# Side-chain swaps in a minibinder against a ParA family protein

The binder covered a largely helical surface of a ParA family protein from Streptomycetaceae, formed by the target's C-terminal helix and a neighbouring helix from earlier in the chain. On this surface, methionines, alanines and other nonpolar residues lay among arginines and lysines. Every structure and binding effect described here was predicted by computation rather than measured.

Target sequence: MASDDVTVPRQQPPPPSPEGDEGDVTVMGCLKGGSTKTTTTNYLAFVRAVVRKRLKGRDLPVKVIDADTVSQTTYSWFKKAKNAGVDYPLDVERYPFEDLGEYLAELRAEGYDVFVDVGGGNVALFHKALRQADRLVVPLSPSGLDVNRVEPTFSEAATVFDEHARGGFETYVLLSRKISDKQAREARDELAPLRFRGEPLPLLDTEVEQLIEYTRQLGKVPTNLDEYTKVWDEMMRAEARKRMAAKAVTR

Starting binder, 89 residues: GRRRRKVEEVRRALRRHPLDATAIEIAFQLLADEDVDPDDPEDRREFLEDAIDVLEELKERFEASPDGEEYAAQLQDDIDYTKELLAEV

Here is the predicted structure of the unmutated complex.
């Protein structure tokens, strides 16, 4: 027992084979509505479906949980695609229920890559999802940014961080629906005073433009994933750096 | 040695992979799968040196690619970060 795993983390890297690994839970959240959560949720899930196929060598469904108690936009997109006979790579399920956290834990244990769209204003579901999340992504529009509407998301995320099932979640802030570089710079200046757990907000360098094609792909498999692929890549690189640093540390 | 052979297998796999944004995630995934003895400074140093070599080779491939300059710059940042980790060993 003394030699047990002080020198080697118990979590073994998966073999090159795609079987047997735990899944991943990404929560999209912003408590004060009107954000691009639905678009961001769907596009990141599509990006993950492409990456997972390349890494695993087989199709594993990417699961999208629509946990919005008011709107069902993500689920409606899924239904529209299925009714049209589209070979849709996302498995979308509506789950705005009290046991959301337990359900996410089950899906993660079964090996699903899960993307969760938590409806605005539902603090209870936000907390339940975050307790099981590997990461929180907060999409914000630079246009019409209101710090008072943004701050509660991070305040509530900080509240639940110490109750996390596996030692915490990564947090990322994505500027989306960008019209100009100037607006994005002004948004970054306005967000600069905000803190998450004593640190500046973790703003991604990658920004997503306001493109009409993002909404025109409703019910379809998108043909342009370039910007959201860069978003996913930046997050994965940041997490990979942490894993490499952990391998370099004596403890 | 044994780590040297595993690193060469990682390089070989990356050379066969299409040169796009997913190659960077795959490179980090393969490096993250390496076993490193945290109580052996020589093992930690060797791992970080090998990681730098893998990332530099991938960066050079992106530099030779028509649309790879942005990715090569990102990889240079990753290389610089890994060198900082190495300096702390």
């Amino acid at each position: 027992m003394a030699s047990d795993d002080v020198t080697v983390p118990r979590q073994q890297p998966p073999p090159p084979s795609p079987e047997g690994d735990e899944g991943d839970v990404t929560v999209m959240g912003c408590l004060k509505g009107g954000s691009t959560k639905t678009t961001t949720t769907n596009y990141l899930a599509f990006v993950r479906a492409v990456v997972r196929k390349r890494l695993k060598g087989r199709d594993l469904p990417v699961k999208v949980i629509d946990a919005d108690t008011v709107s069902q936009t993500t689920y409606s997109w899924f239904k529209k695609a299925k009714n049209a006979g589209v070979d849709y790579p996302l498995d979308v399920e509506r789950y705005p229920f009290e046991d959301l956290g337990e359900y996410l834990a089950e899906l993660r244990a079964e090996g699903y890559d899960v993307f969760v769209d938590v409806g605005g204003g539902n603090v209870a579901l936000f907390h339940k999802a975050l307790r099981q999340a590997d990461r929180l992504v907060v999409p914000l529009s630079p246009s019409g940014l209101d710090v008072n509407r943004v701050e509660p998301t991070f305040s509530e995320a900080a509240t639940v961080f110490d109750e996390h099932a596996r030692g915490g979640f990564e947090t990322y802030v994505l500027l989306s629906r960008k019209i100009s570089d100037k607006q994005a710079r002004e948004a970054r200046d306005e967000l600069a005073p905000l803190r998450f757990r004593g640190e500046p907000l973790p703003l991604l360098d990658t920004e997503v433009e306001q493109l009409i094609e993002y909404t025109r792909q409703l019910g379809k498999v998108p043909t342009n994933l370039d910007e959201y692929t860069k978003v996913w890549d930046e997050m994965m690189r940041a997490e990979a750096r942490k894993r490499m640093a952990a391998k370099a540390v004596t403890r | 040695g044994r780590r040297r052979r595993k690193v060469e297998e990682v390089r070989r796999a990356l050379r066969r992979h299409p040169l796009d944004a997913t190659a960077i995630e795959i490179a980090f995934q393969l490096l993250a799968d390496e076993d490193v003895d945290p109580d052996d400074p020589e093992d930690r140093r060797e791992f970080l040196e090998d990681a730098i070599d893998v990332l530099e080779e991938l960066k050079e491939r992106f530099e030779a690619s028509p649309d790879g300059e942005e990715y090569a710059a990102q990889l240079q940042d990753d290389i610089d970060y890994t060198k900082e980790l190495l300096a702390e060993v």

In the starting model, binder helix 2 bridged the two target helices, with I26 against target L55 and F28 against A240 and M244. Binder helix 3 met target M244, K247 and A248, while helix 4 ran alongside R237 and R241. Each variant was made from, and compared with, the best design up to that point, called the baseline.

## 1. L48G and F62W

Together, L48G and F62W were predicted to be strongly deleterious. In binder helix 3, L48 had rested on target A248, whereas F62 had no consistent target contact. The variant could not be placed reliably on the target. Glycine removes a packing side chain and tends to destabilize helices, a plausible cause, although the two swaps were not separated.

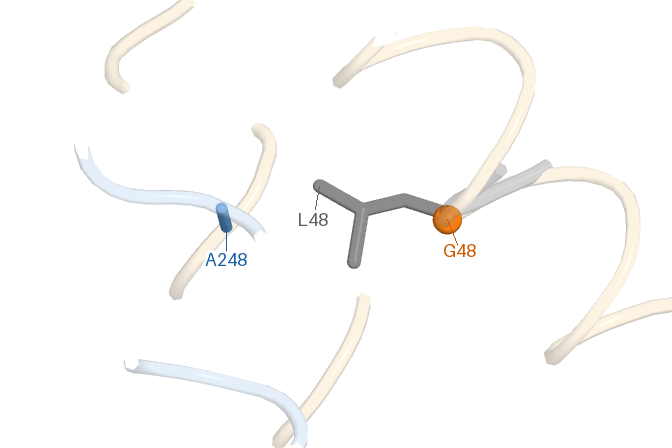
L48G near target A248, with the variant laid onto the baseline pose, the old side chain in gray, the new residue in orange and the target residue in blue. The close-ups each come from a single predicted structure, whose polar contacts are dashed; some don't hold up in repeat predictions, and the text doesn't count them.

## 2. V36Q

The swap V36Q was expected to reduce affinity. V36, in the binder loop after helix 2, had leaned against target K247, and no dependable pose emerged with glutamine. A compact nonpolar residue may suit the hydrocarbon stem of that lysine better than a flexible amide does.

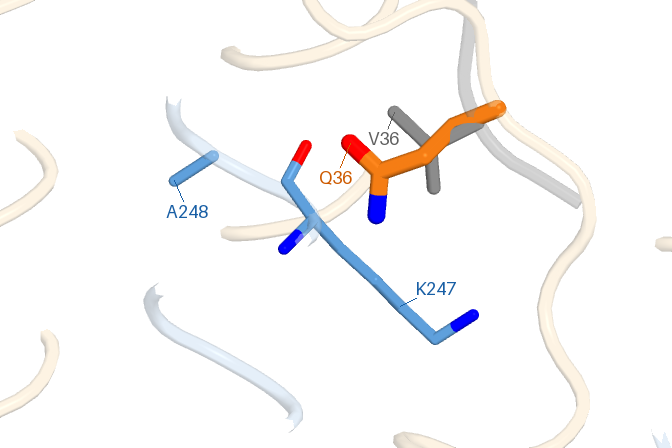
V36Q beside target K247 and A248, with the variant laid onto the baseline pose.

## 3. D78W and Y81D

With D78W and Y81D in binder helix 4, the modelled interface deteriorated. D78 had formed salt bridges with target R237 and R241, and Y81 had lain against R241. The variant's placement was uncertain. Losing either the charge pairing or the aromatic packing could account for the result, and a new carboxylate one turn along the helix apparently did not compensate.

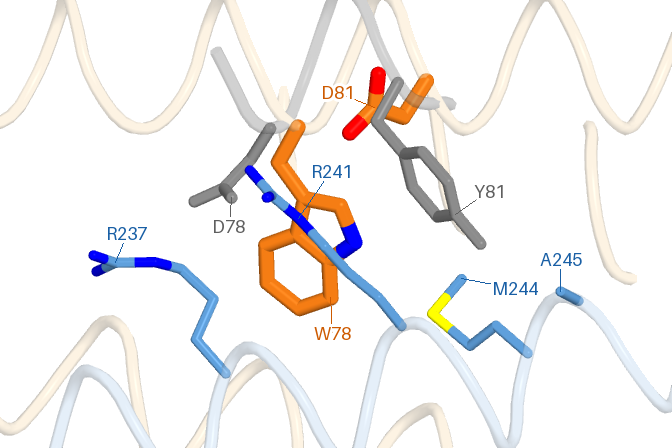
D78W and Y81D with target R237, R241, M244 and A245.

## 4. T22I

T22I was expected to enhance affinity greatly, and the variant became the baseline. Near the start of binder helix 2, threonine had only grazed target V51. Isoleucine nestled against V50, V51, R54 and T229, reaching both target helices. Nearby, binder A21 gained contact with target D233, while binder E25 met V51 and hydrogen-bonded to W232. Exchanging a hydroxyl for a larger hydrocarbon branch probably let this position cover the valine patch and seat the end of the helix more closely.

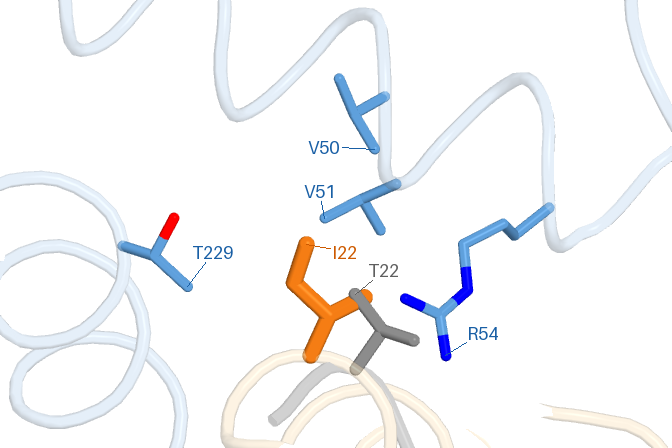
T22I among target V50, V51, R54 and T229.

## 5. F47Y

F47Y, in binder helix 3, was predicted to be beneficial and was carried forward with T22I. Both rings lay against target K247, and binder L85 lost its contact with target M244. The added hydroxyl may suit the partly polar surroundings of a lysine, but the contacts did not explain the gain.

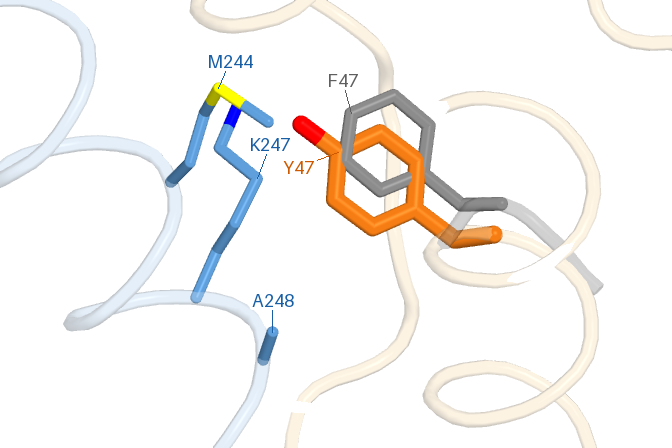
F47Y with target M244, K247 and A248.

## 6. A32Y

The modelled interface deteriorated sharply with A32Y. Near the end of binder helix 2, alanine had fitted against target A240 and R243 and made a backbone hydrogen bond to K247. Tyrosine kept only the R243 contact, although binder Q29 now reached target L55 and binder L85 regained M244. The helices probably approached too closely here to accommodate a ring.

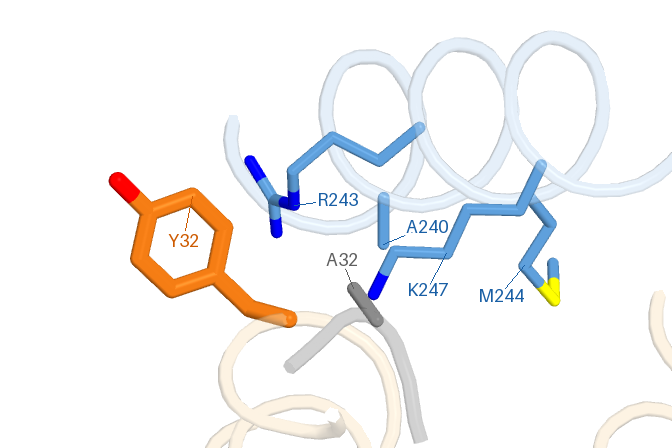
A32Y with target A240, R243, M244 and K247.

## 7. D33S and V89I

The pair D33S and V89I was predicted to be harmful. D33, at the end of binder helix 2, had brushed target R243 and K247, while serine brushed only K247. At the binder's C terminus, valine and isoleucine alike scarcely reached target A248. Removing a negative charge near basic residues may have mattered, but such marginal contacts could not assign the loss to either swap.

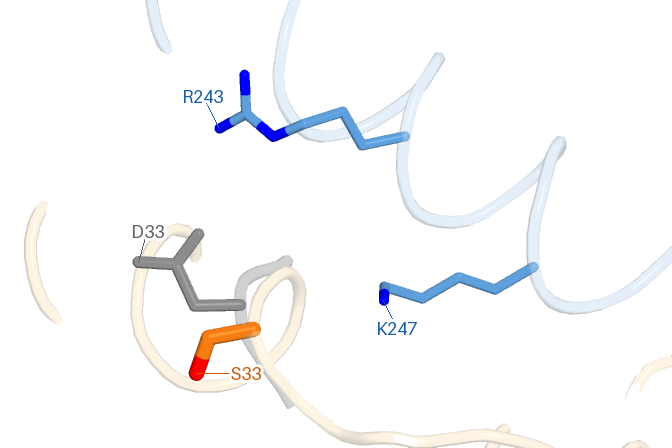
D33S near target R243 and K247.

## 8. A21N and D78Y

Combining A21N with D78Y was expected to reduce affinity substantially. A21 in binder helix 2 had touched target D233, and D78 in helix 4 had paired with target R237 and R241. No reliable bound arrangement was found. Tyrosine lacks the charge those salt bridges require, although the larger, polar asparagine could also have contributed.

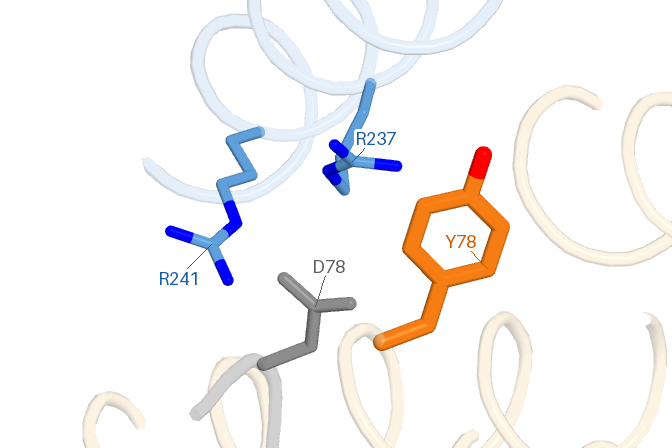
D78Y with target R237 and R241.

## 9. F28W and Y47R

F28W with Y47R was predicted to be highly deleterious. In binder helix 2, F28 had spanned target R237, A240 and M244, whereas tryptophan contacted A240 and R241. In helix 3, position 47 shifted from target K247 to M244. Binder L85 gained M244, but binder A32 and L48 lost their packing against R243 and A248, respectively. The larger ring may have fitted poorly, or the arginine may have been unfavorable beside an already basic helix.

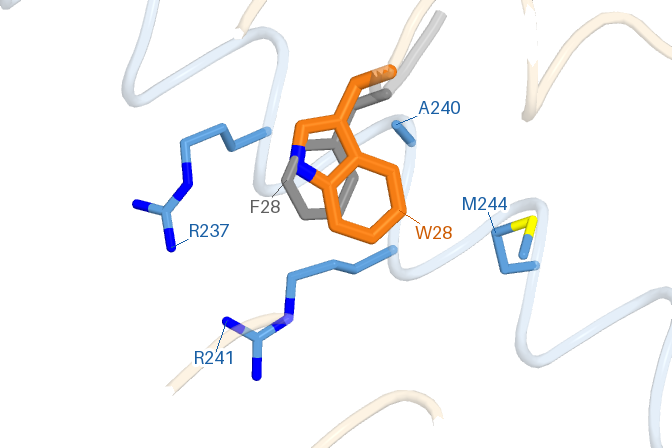
F28W with target R237, A240, R241 and M244.

## 10. R44M

A large drop in predicted affinity followed R44M. R44, in binder helix 3, had both rested on target A248 and hydrogen-bonded to its backbone. Methionine touched K247 and A248 but made no such bond. Binder L48 also lost A248, while L85 gained M244. Nonpolar contact seemed a poor substitute for a hydrogen-bond donor at the end of the target helix, where backbone carbonyls are typically exposed.

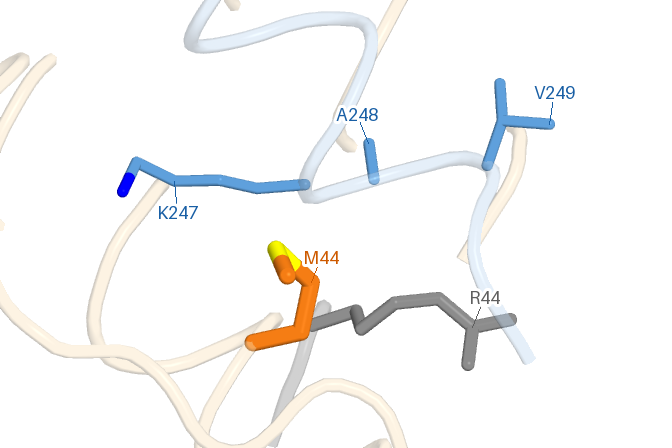
R44M beside target K247, A248 and V249.

## 11. Q29Y

Q29Y, in binder helix 2, was predicted to be deleterious. Glutamine had made only glancing contact with target M236 and R243, whereas tyrosine settled against L55. The new packing brought no predicted benefit, and the contacts left the reason unclear.

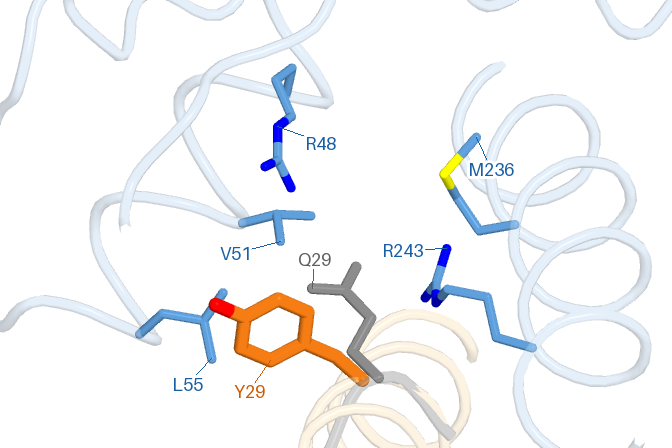
Q29Y with target R48, V51, L55, M236 and R243.

## 12. A23V and E25R

With A23V and E25R in binder helix 2, the modelled interface improved, and both swaps joined the baseline. Valine lay against target R54, which alanine had hardly reached. E25 had contacted target V51 and M236 and hydrogen-bonded to W232; arginine instead lay along T229 and D233, forming a salt bridge with the latter.

Other contacts shifted too. Binder E9 gained a salt bridge with target R54, F28 reached R241 and Q29 reached M236, while binder I22 lost V51 and T229 and I26 lost R54. The new charge pairs and the valine packing may have outweighed these losses, but neither swap could be credited alone.

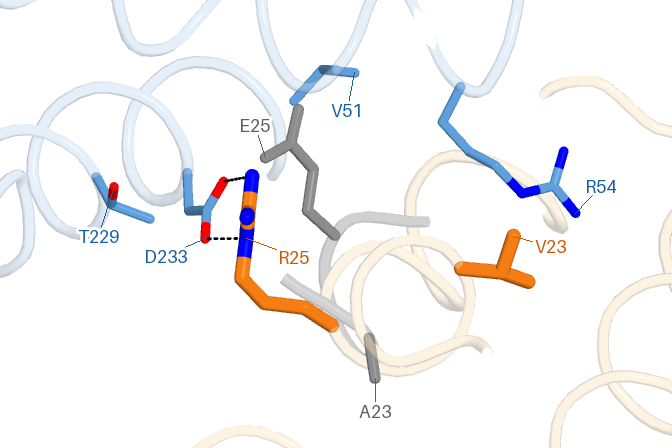
E25R and A23V with target V51, R54, T229 and D233, with the old binder laid onto the new pose.

## 13. Q29Y

Repeated on the updated baseline, Q29Y was predicted to be very harmful. Binder Q29 now sat against target M236, R237 and A240, of which tyrosine retained only M236. The salt bridge from binder E9 to target R54 disappeared, although binder A32 gained R243 and L85 gained A248. The penalty may have been larger this time because glutamine had more contact to lose.

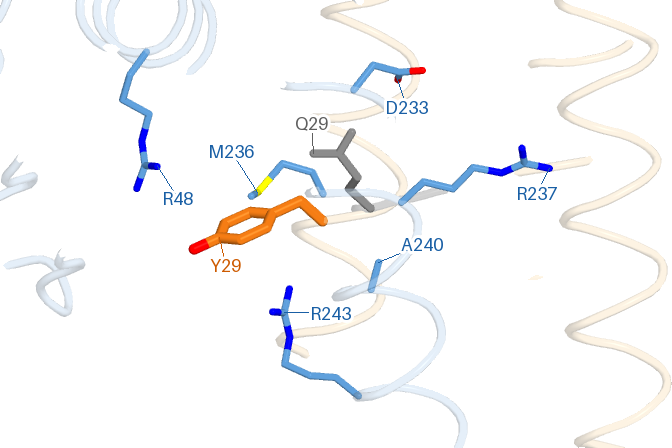
Q29Y with target R48, D233, M236, R237, A240 and R243.

## 14. Q74F

Q74F, in binder helix 4, was expected to reduce affinity markedly. Phenylalanine preserved the packing against target R237 and added a backbone hydrogen bond to it. The losses lay elsewhere: binder E9, I22 and D33 gave up their interactions with target R54, V50 and S17, respectively. The ring may have shifted the binder's overall seating, since the local contacts did not explain the result.

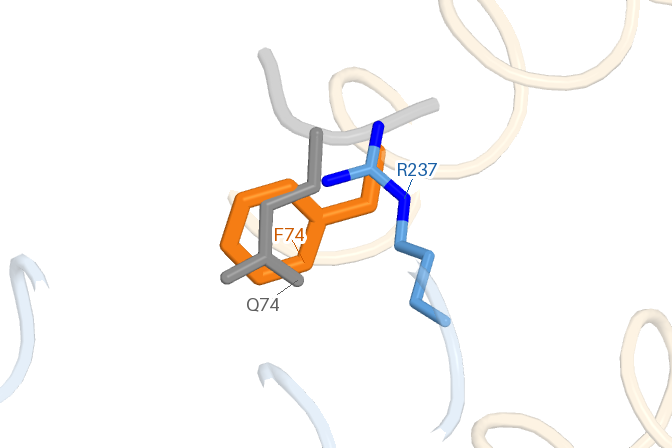
Q74F beside target R237.

## 15. Y81F

The modelled interface deteriorated with Y81F. In binder helix 4, tyrosine had lain against target R241 and hydrogen-bonded to its backbone. Phenylalanine kept the packing and added M244, and binder L85 gained target A248, but the hydrogen bond was gone. Because the swap removed only the hydroxyl, that bond was probably worth more than the added packing.

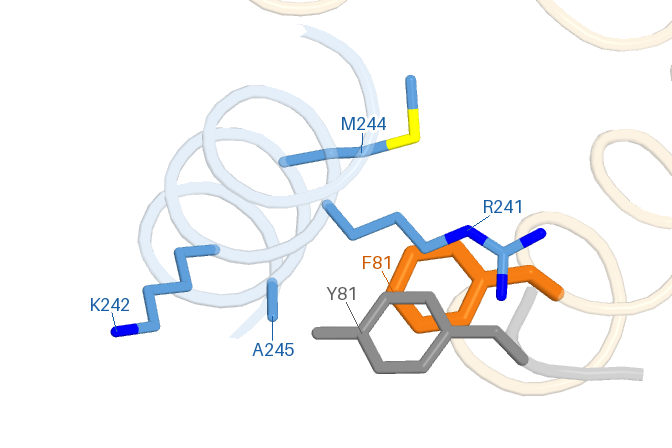
Y81F with target R241, K242, M244 and A245.

## 16. D78Y

On its own, D78Y was predicted to be severely deleterious. It removed the binder carboxylate that paired with target R237 and R241, and the variant had no trustworthy pose. Every variant with an aromatic residue here, including variants 3 and 8, shared that uncertainty, suggesting that a small acidic side chain helped locate helix 4 on the target.

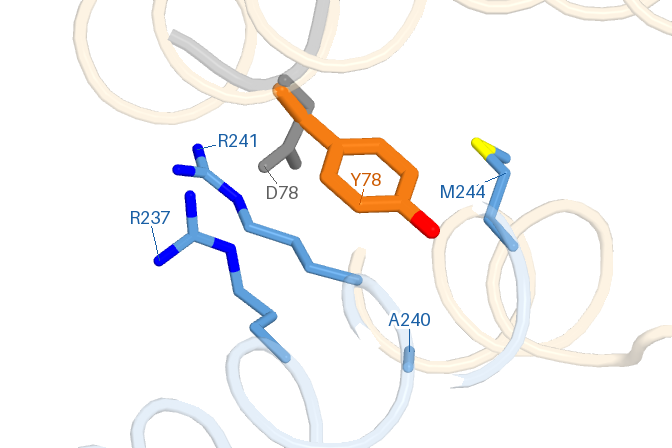
D78Y with target R237, A240, R241 and M244, with the variant laid onto the baseline pose.

## 17. Q29M

Lower affinity was expected from Q29M. Like tyrosine in variant 13, methionine at this helix 2 position kept target M236 but lost R237 and A240. Binder E9 and V23 also parted from target R54, and I22 from V50. Since methionine is close to glutamine in size, the results at this position suggested a preference for a polar amide near the target's arginines.

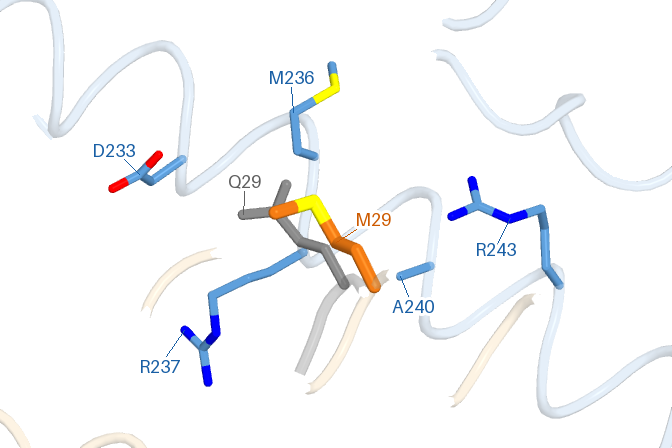
Q29M with target D233, M236, R237, A240 and R243.

## 18. L48F

L48F, in binder helix 3, was predicted to be harmful. Leucine had covered target M244 and A248, whereas phenylalanine met K247 and A248. Binder I22 moved from target V50 to V51, D20 gained packing against R54, and Q29 gained a backbone hydrogen bond to R243. Binder E9 and D33 lost their bonds to R54 and S17. The rigid ring may have fitted less well beside M244 and displaced the binder.

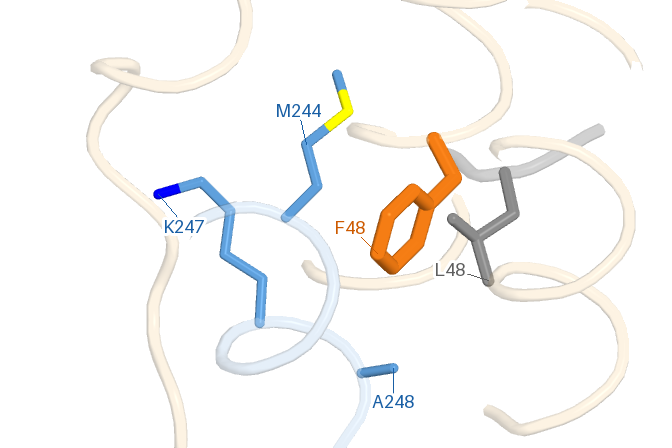
L48F with target M244, K247 and A248.

## The resulting design

The best design was variant 12, which carried T22I, A23V, E25R and F47Y. Its interface was modelled with confidence, and its predicted binding was far better than that of the starting design.

Final binder: GRRRRKVEEVRRALRRHPLDAIVIRIAFQLLADEDVDPDDPEDRREYLEDAIDVLEELKERFEASPDGEEYAAQLQDDIDYTKELLAEV

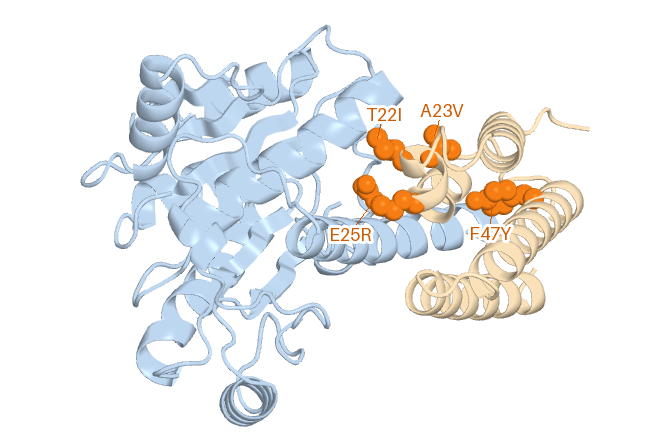
The whole final complex, with the target in pale blue, the binder in pale orange and side chains that differ from the start as orange spheres.

## What this target wants from a binder

The predictions favored a branched nonpolar residue at binder position 22, against target V50 and R54, where isoleucine gave the largest gain. V23 against target R54 and R25 against D233 were favored as a pair. Along the target's C-terminal helix, binder F28, Y47, L48 and L85 gathered around M244, with tyrosine preferred to phenylalanine at 47, and the small A32 fitted against A240.

Around this packing, the predictions favored specific polar groups: a carboxylate at binder position 78 for target R237 and R241, and hydrogen-bond donors at 44 and 81, arginine and tyrosine, for the target backbone at A248 and R241. They also favored keeping glutamine at 29 and 74 and valine at 36. They disfavored aromatic rings at binder positions 29, 32, 48, 74 and 78, and trading the hydrogen bonds of R44 or Y81 for extra nonpolar contact.